The target is a DUF2622 domain-containing protein from the Parcubacteria group. The site is a patch formed by two helical stretches and nearby loops, where small alanines and a leucine lie among polar side chains.

Target sequence: MKSYTVRIELQNSVLGDYEPLHAAMESAGFRKFIISDQGIKYKLPNGEYNISGNFDRATILSLSKNAVTTTNKNAEILVTESSGRTWANLKVIK

The binder was a nanobody, numbered here sequentially along its chain, which started as: DVQLQESGGGLVQAGGSLRLSCAASGSIDSFLVLGWWRQAPGKEREFVARIILRSHIELADSVKGRFTISIDSAENTLALQMNRLKPEDTAVYYCFAFGSGLYWGQGTQVTVSS

Predicted starting complex, target first:
Amino acid sequence: MKSYTVRIELQNSVLGDYEPLHAAMESAGFRKFIISDQGIKYKLPNGEYNISGNFDRATILSLSKNAVTTTNKNAEILVTESSGRTWANLKVIK
Amino acid sequence: DVQLQESGGGLVQAGGSLRLSCAASGSIDSFLVLGWWRQAPGKEREFVARIILRSHIELADSVKGRFTISIDSAENTLALQMNRLKPEDTAVYYCFAFGSGLYWGQGTQVTVSS
């Protein structure tokens, strides 16, 4: 089981342009939240996505690129395979 | 342009089973992700099951052990076998496909009576 953090920045965008991106990423298997060791969900910053599974980085990049295509925007995409994540001030969600 | 068409919804008593099918107008083997989502009245849409790259299966915790997702390449369909149905499984079930674009079916109603 591998965990990935994906950062996407849409080019030449306004805030509303991220709504289609969130929907596309969610549909492709990504989540806008991370779950702590205690089982608590925390909302990731805008443009940050979480996915876990037995996938390699190239596969995660491909899924991300296809999600971006649905927005009709160009984007910068960074895929990081995470050995661990820590955070401050993220909002708890249910 | 790809069209998805669900079938197999209906009314069933608790403990029963239903099999949903989703037919695609194009080759179903061409998609990167295929799956099912559902939306109950007054609730947000929720993930049910998906197949990624025709090999990796994910199921929502609430349906594990009860639901099975599969692809029938010969019939060009995605299926969701739903066993031991509960009233809380009542929802509109949507077929979903992701590849060169994002495609949703129109949905099929599943109603589980107590």

All structures and binding effects were computed, not measured. The starting design had no reliable modelled position on the target.

The first step put glutamine in place of Ser100, in the binder's CDR3 loop, and was predicted to be affinity-neutral. The longer polar side chain left the placement just as uncertain, so the starting design stayed.

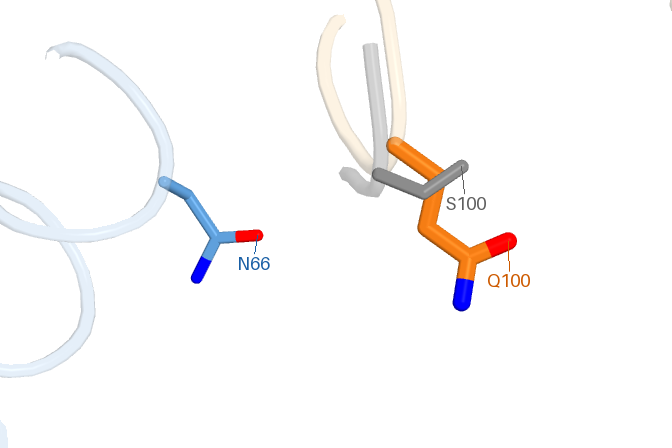
Glutamine in place of Ser100 near target Asn66, with the old side chain gray, the new one orange and target residues blue. Here and below, any dashes link polar atoms that lie close in one sampled model; the discussion ignores those that don't recur across predictions.

Leucine in place of Phe98, also in CDR3, improved predicted binding. The nanobody now had a credible pose, with Leu98 resting against target Ala24. A smaller, flexible hydrophobic group may fit this helix more easily than a rigid ring. This became the best design so far.

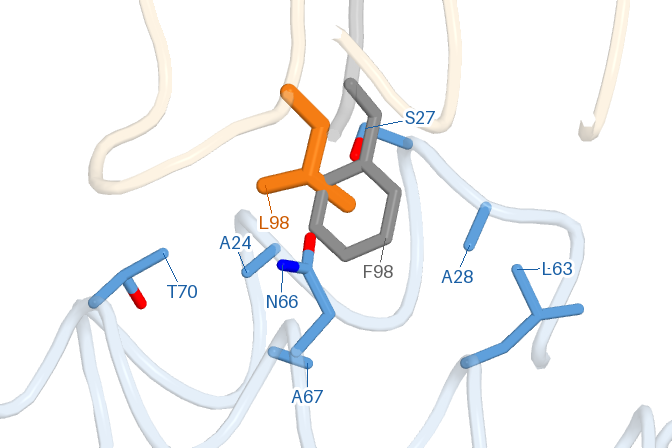
Leucine in place of Phe98, with target residues including Ala24, Ala28 and Asn66.

With valine in place of Leu98, predicted affinity fell sharply. The Ala24 contact disappeared along with any dependable pose. Valine's shorter reach may have mattered in this particular design, and leucine stayed.

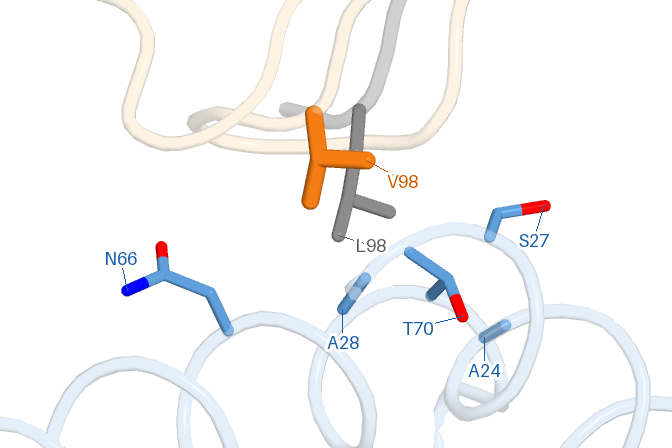
Valine in place of Leu98, with target residues including Ala24, Ala28 and Asn66.

Isoleucine in place of Leu98, together with alanine in place of Gly101, gave a binder likely to be far looser than the best design so far. Leu98 had lain against target Ala24 and Gly101 had grazed Thr70, but the variant could not be placed reliably. Either substitution could have been responsible, and both were dropped.

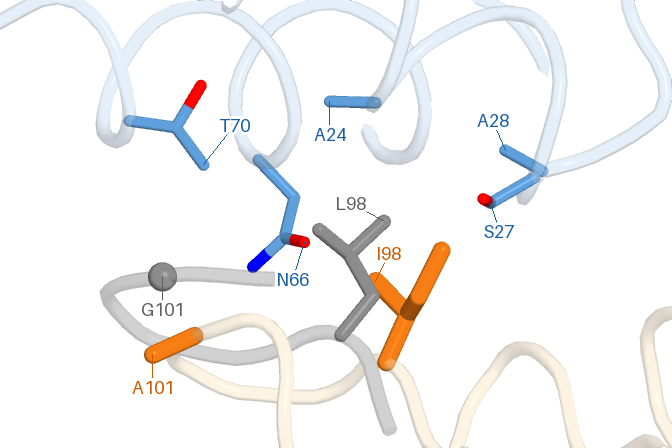
Isoleucine in place of Leu98 and alanine in place of Gly101, with target residues including Ala24 and Thr70.

Glutamine in place of CDR3's Leu102 was predicted to be strongly affinity-reducing. Leucine had covered target Ala23 and Ser27, whereas glutamine gave no clear pose. A polar amide was probably a poor cover for those small helical residues, so Leu102 remained.

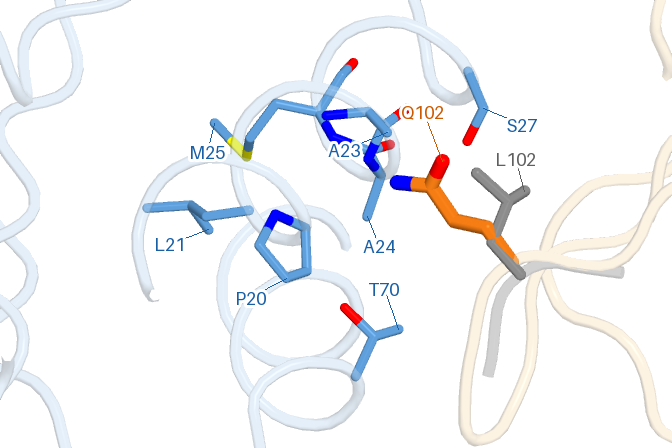
Glutamine in place of Leu102, laid onto the earlier design's pose, with target residues including Ala23, Ala24 and Ser27.

The next step combined tyrosine in place of Leu53 and leucine in place of Glu58, both in CDR2, with histidine in place of CDR3's Gly99. The result was much poorer predicted binding. Leu53 and Glu58 had only brushed target Thr59 and Phe55, respectively, while Gly99's backbone had hydrogen-bonded to Asn66. No trustworthy pose survived, the cause could not be assigned to one substitution, and none was kept.

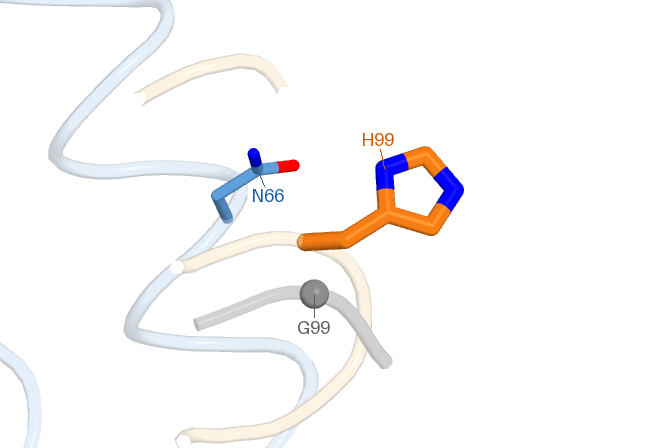
Histidine in place of Gly99, beside target Asn66.

With only leucine in place of Gly99, predicted affinity decreased. The pose again became uncertain, and with it the backbone bond to target Asn66. Glycine allows backbone shapes that other residues resist, which may have helped the loop at this stage. It was retained.

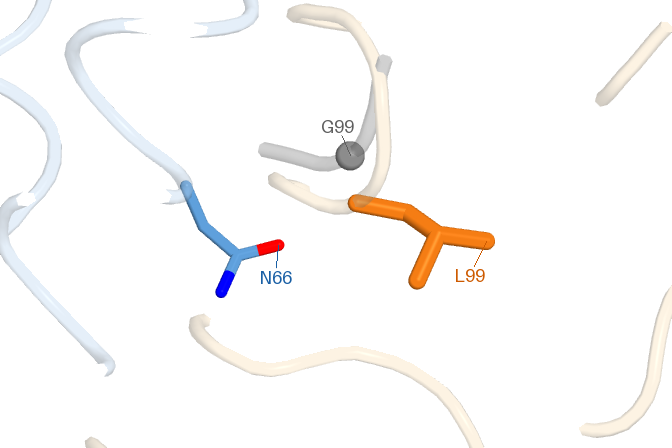
Leucine in place of Gly99, beside target Asn66.

Methionine in place of Leu32, in CDR1, made a binder likely to be tighter. Leucine had leaned on target Asn66 alone, while methionine also reached Ser62 and Leu63. Broader nonpolar contact along that helix plausibly explained the gain, and Met32 was carried forward.

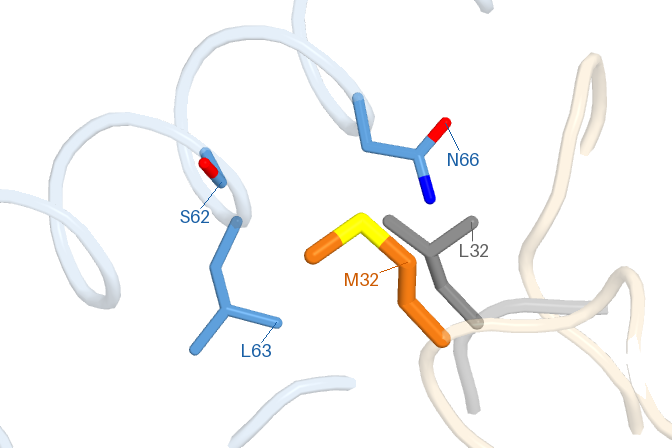
Methionine in place of Leu32, with target Ser62, Leu63 and Asn66.

Tyrosine in place of Gly99 came out as affinity-reducing in the predictions. In the Met32 design, glycine made only glancing contact with target Asn66, and tyrosine did the same. The contacts did not explain the loss, and glycine stayed.

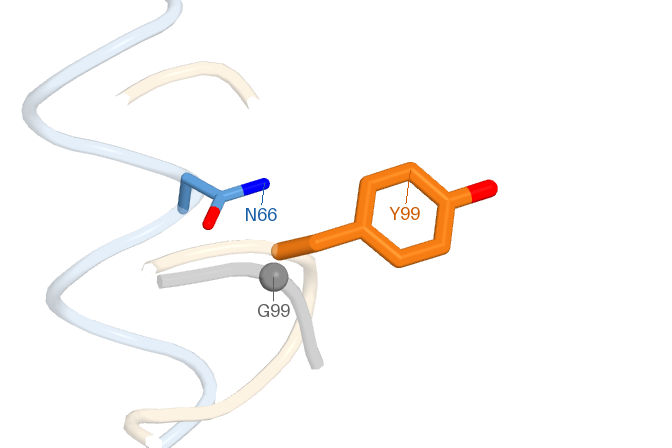
Tyrosine in place of Gly99, beside target Asn66.

Isoleucine in place of Leu98, leucine in place of Gly99 and valine in place of Gly101 together led to far poorer predicted binding. Leu98 had sat against target Ala24 and Asn66, with the glycines skimming Asn66 and Thr70. The variant had no settled pose. Added bulk may have crowded or stiffened CDR3, and the set was discarded.

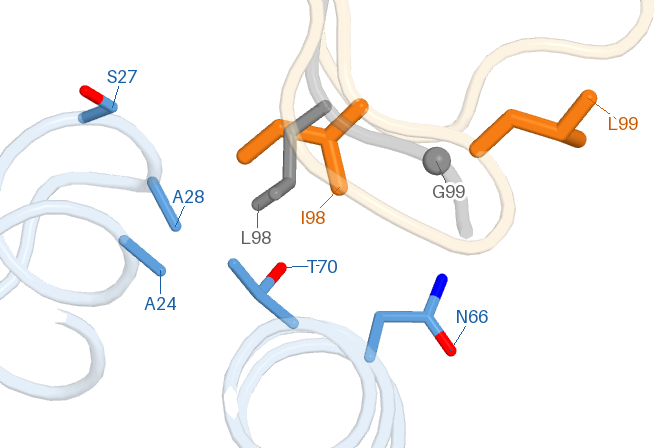
Isoleucine in place of Leu98 and leucine in place of Gly99, with target residues including Ala24, Asn66 and Thr70.

With isoleucine in place of Met32 and valine in place of Leu53, predicted affinity increased. Ile32 kept the contacts with target Ser62, Leu63 and Asn66, and Val53 nestled against Thr59, which leucine had hardly reached. These compact, branched side chains may have fitted the helix more snugly, though their separate contributions were unknown. Both entered the best design so far.

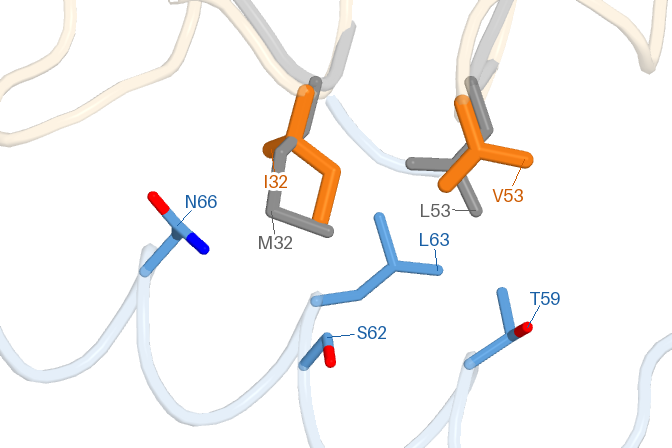
Isoleucine in place of Met32 and valine in place of Leu53, with target Thr59, Ser62, Leu63 and Asn66.

Asparagine in place of CDR1's Asp29 left the binder likely on par with the best design so far. Neither residue made lasting contact with the target, which was probably why removing the charge mattered little. Asp29 stayed.

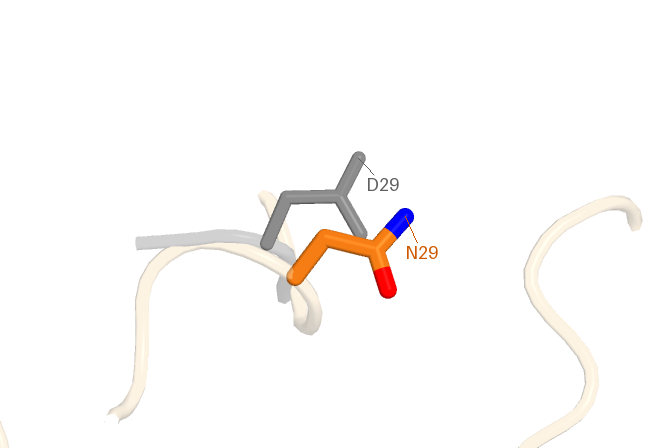
Asparagine in place of Asp29, with no target residue close enough to be drawn.

Aspartate in place of Glu58, tyrosine in place of Gly99 and glutamine in place of Ser100 were together predicted to be affinity-enhancing. Asp58 gave up glutamate's faint contacts with target Gly29 and Phe55, and Tyr99, like glycine, only grazed Asn66. Ser100 had lightly touched Asn66, Thr69 and Thr70, whereas Gln100 formed a backbone hydrogen bond to Asn66.

Elsewhere, binder Gly101 gained a backbone-to-backbone bond with Asn66, framework Trp37 bonded to target Ser27, and Arg50 settled against target Gly29, while Val53 lost its hold on Thr59. This suggested a small reseating of the whole nanobody. In earlier designs Tyr99 alone had been unfavorable and Gln100 alone neutral, so no single substitution could take the credit. All three were kept.

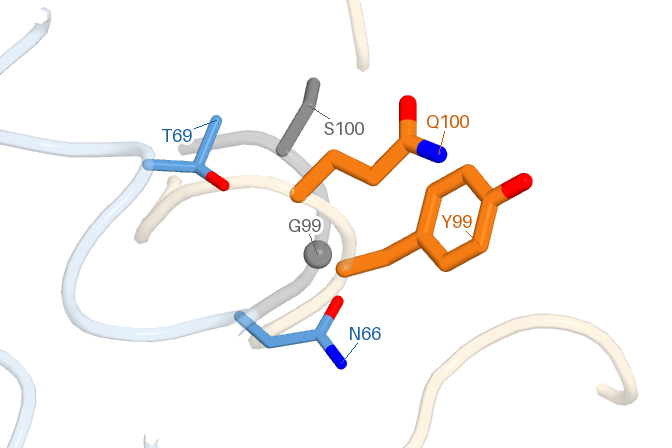
Glutamine in place of Ser100 and tyrosine in place of Gly99, with target Asn66 and Thr69.

Serine in place of Ile32 meant poorer predicted binding. It traded packing against target Ser62, Leu63 and Asn66 for a hydrogen bond to Asn66, and binder Val53 returned to Thr59. Those gains apparently could not repay the lost nonpolar surface, so Ile32 remained.

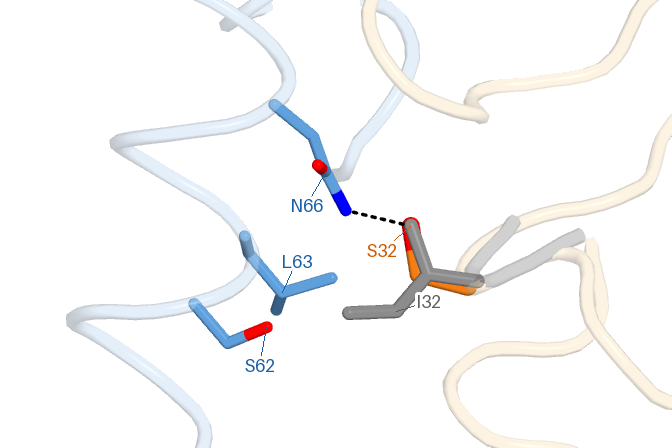
Serine in place of Ile32, with target Ser62, Leu63 and Asn66.

With proline in place of Tyr99, predicted affinity dropped. Proline's backbone bonded to target Asn66, which tyrosine had only brushed, but binder Gln100 lost its own bond there and lay against Thr69. The rigid ring may have shifted the loop into a less favorable arrangement. Tyr99 was retained.

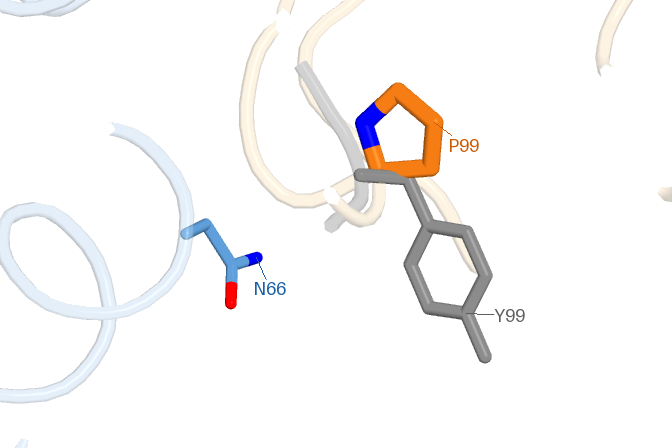
Proline in place of Tyr99, beside target Asn66.

Valine in place of Leu98 produced a binder expected to be about as tight as the best design so far. Valine kept leucine's contact with target Asn66 and added Ala28. Binder Arg45 gained a salt bridge to target Glu26 and Gln100 met Thr69, but Arg50 left Ala28 and Leu102 lost its backbone bond to Thr70. A substitution that had been very costly earlier was tolerated here, perhaps because the surrounding interface now offered more support. Leu98 stayed.

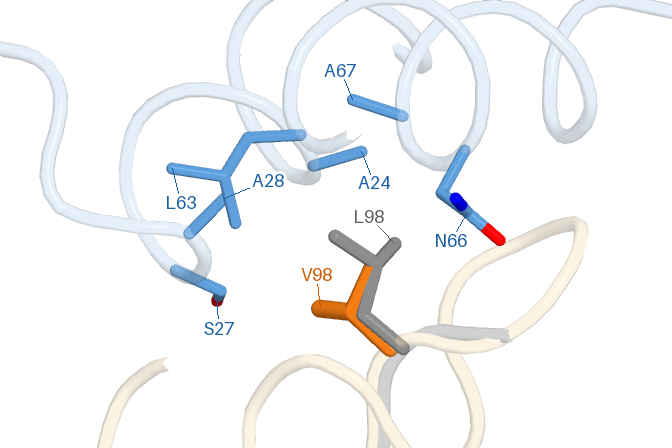
Valine in place of Leu98, with target residues including Ala28 and Asn66.

The best design overall thus carried Ile32, Val53, Asp58, Leu98, Tyr99 and Gln100. It had a confidently modelled interface and was predicted to bind far better than the start.

Final sequence: DVQLQESGGGLVQAGGSLRLSCAASGSIDSFIVLGWWRQAPGKEREFVARIIVRSHIDLADSVKGRFTISIDSAENTLALQMNRLKPEDTAVYYCFALYQGLYWGQGTQVTVSS

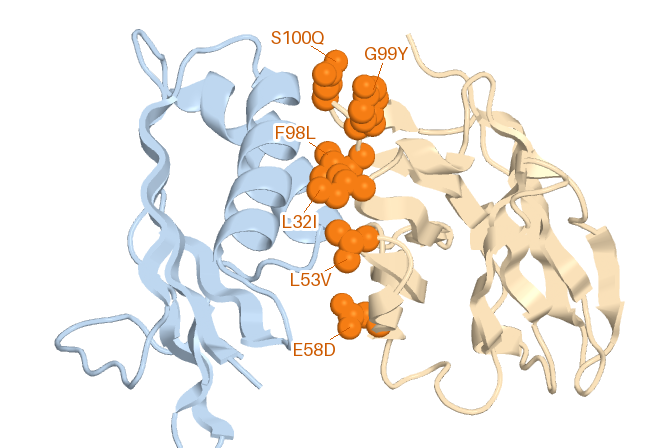
The whole final complex, with the target pale blue, the binder pale orange and side chains that differ from the start as orange spheres.

For this target, the predictions favor hydrophobic side chains against both helices, supported by hydrogen bonds. Binder position 32 suited a nonpolar residue such as isoleucine, spanning target Ser62, Leu63 and Asn66. Position 98 preferred leucine to phenylalanine, with valine tolerated only in the later design. Position 102 suited leucine, covering target Ala24 and Ser27. The CDR3 backbone supplied bonds from Gln100 and Gly101 to target Asn66, and from Leu102 to Thr70.

Several binder residues that were never varied completed the modelled interface. Trp37 and Arg50 hydrogen-bonded to the target's Glu26–Ser27 stretch, although Arg50 also lay near the like-charged target Arg31. Val33 rested on Ala28, Phe96 on Ser27, and Ile52 and His56 on Phe55.

The predictions argue against serine at binder position 32, glutamine at 102 and proline at 99. They also counsel caution in replacing Gly101, which was tried only in combinations that fared poorly. Tyrosine at 99 was favored only alongside Asp58 and Gln100, so those substitutions are best treated as a set.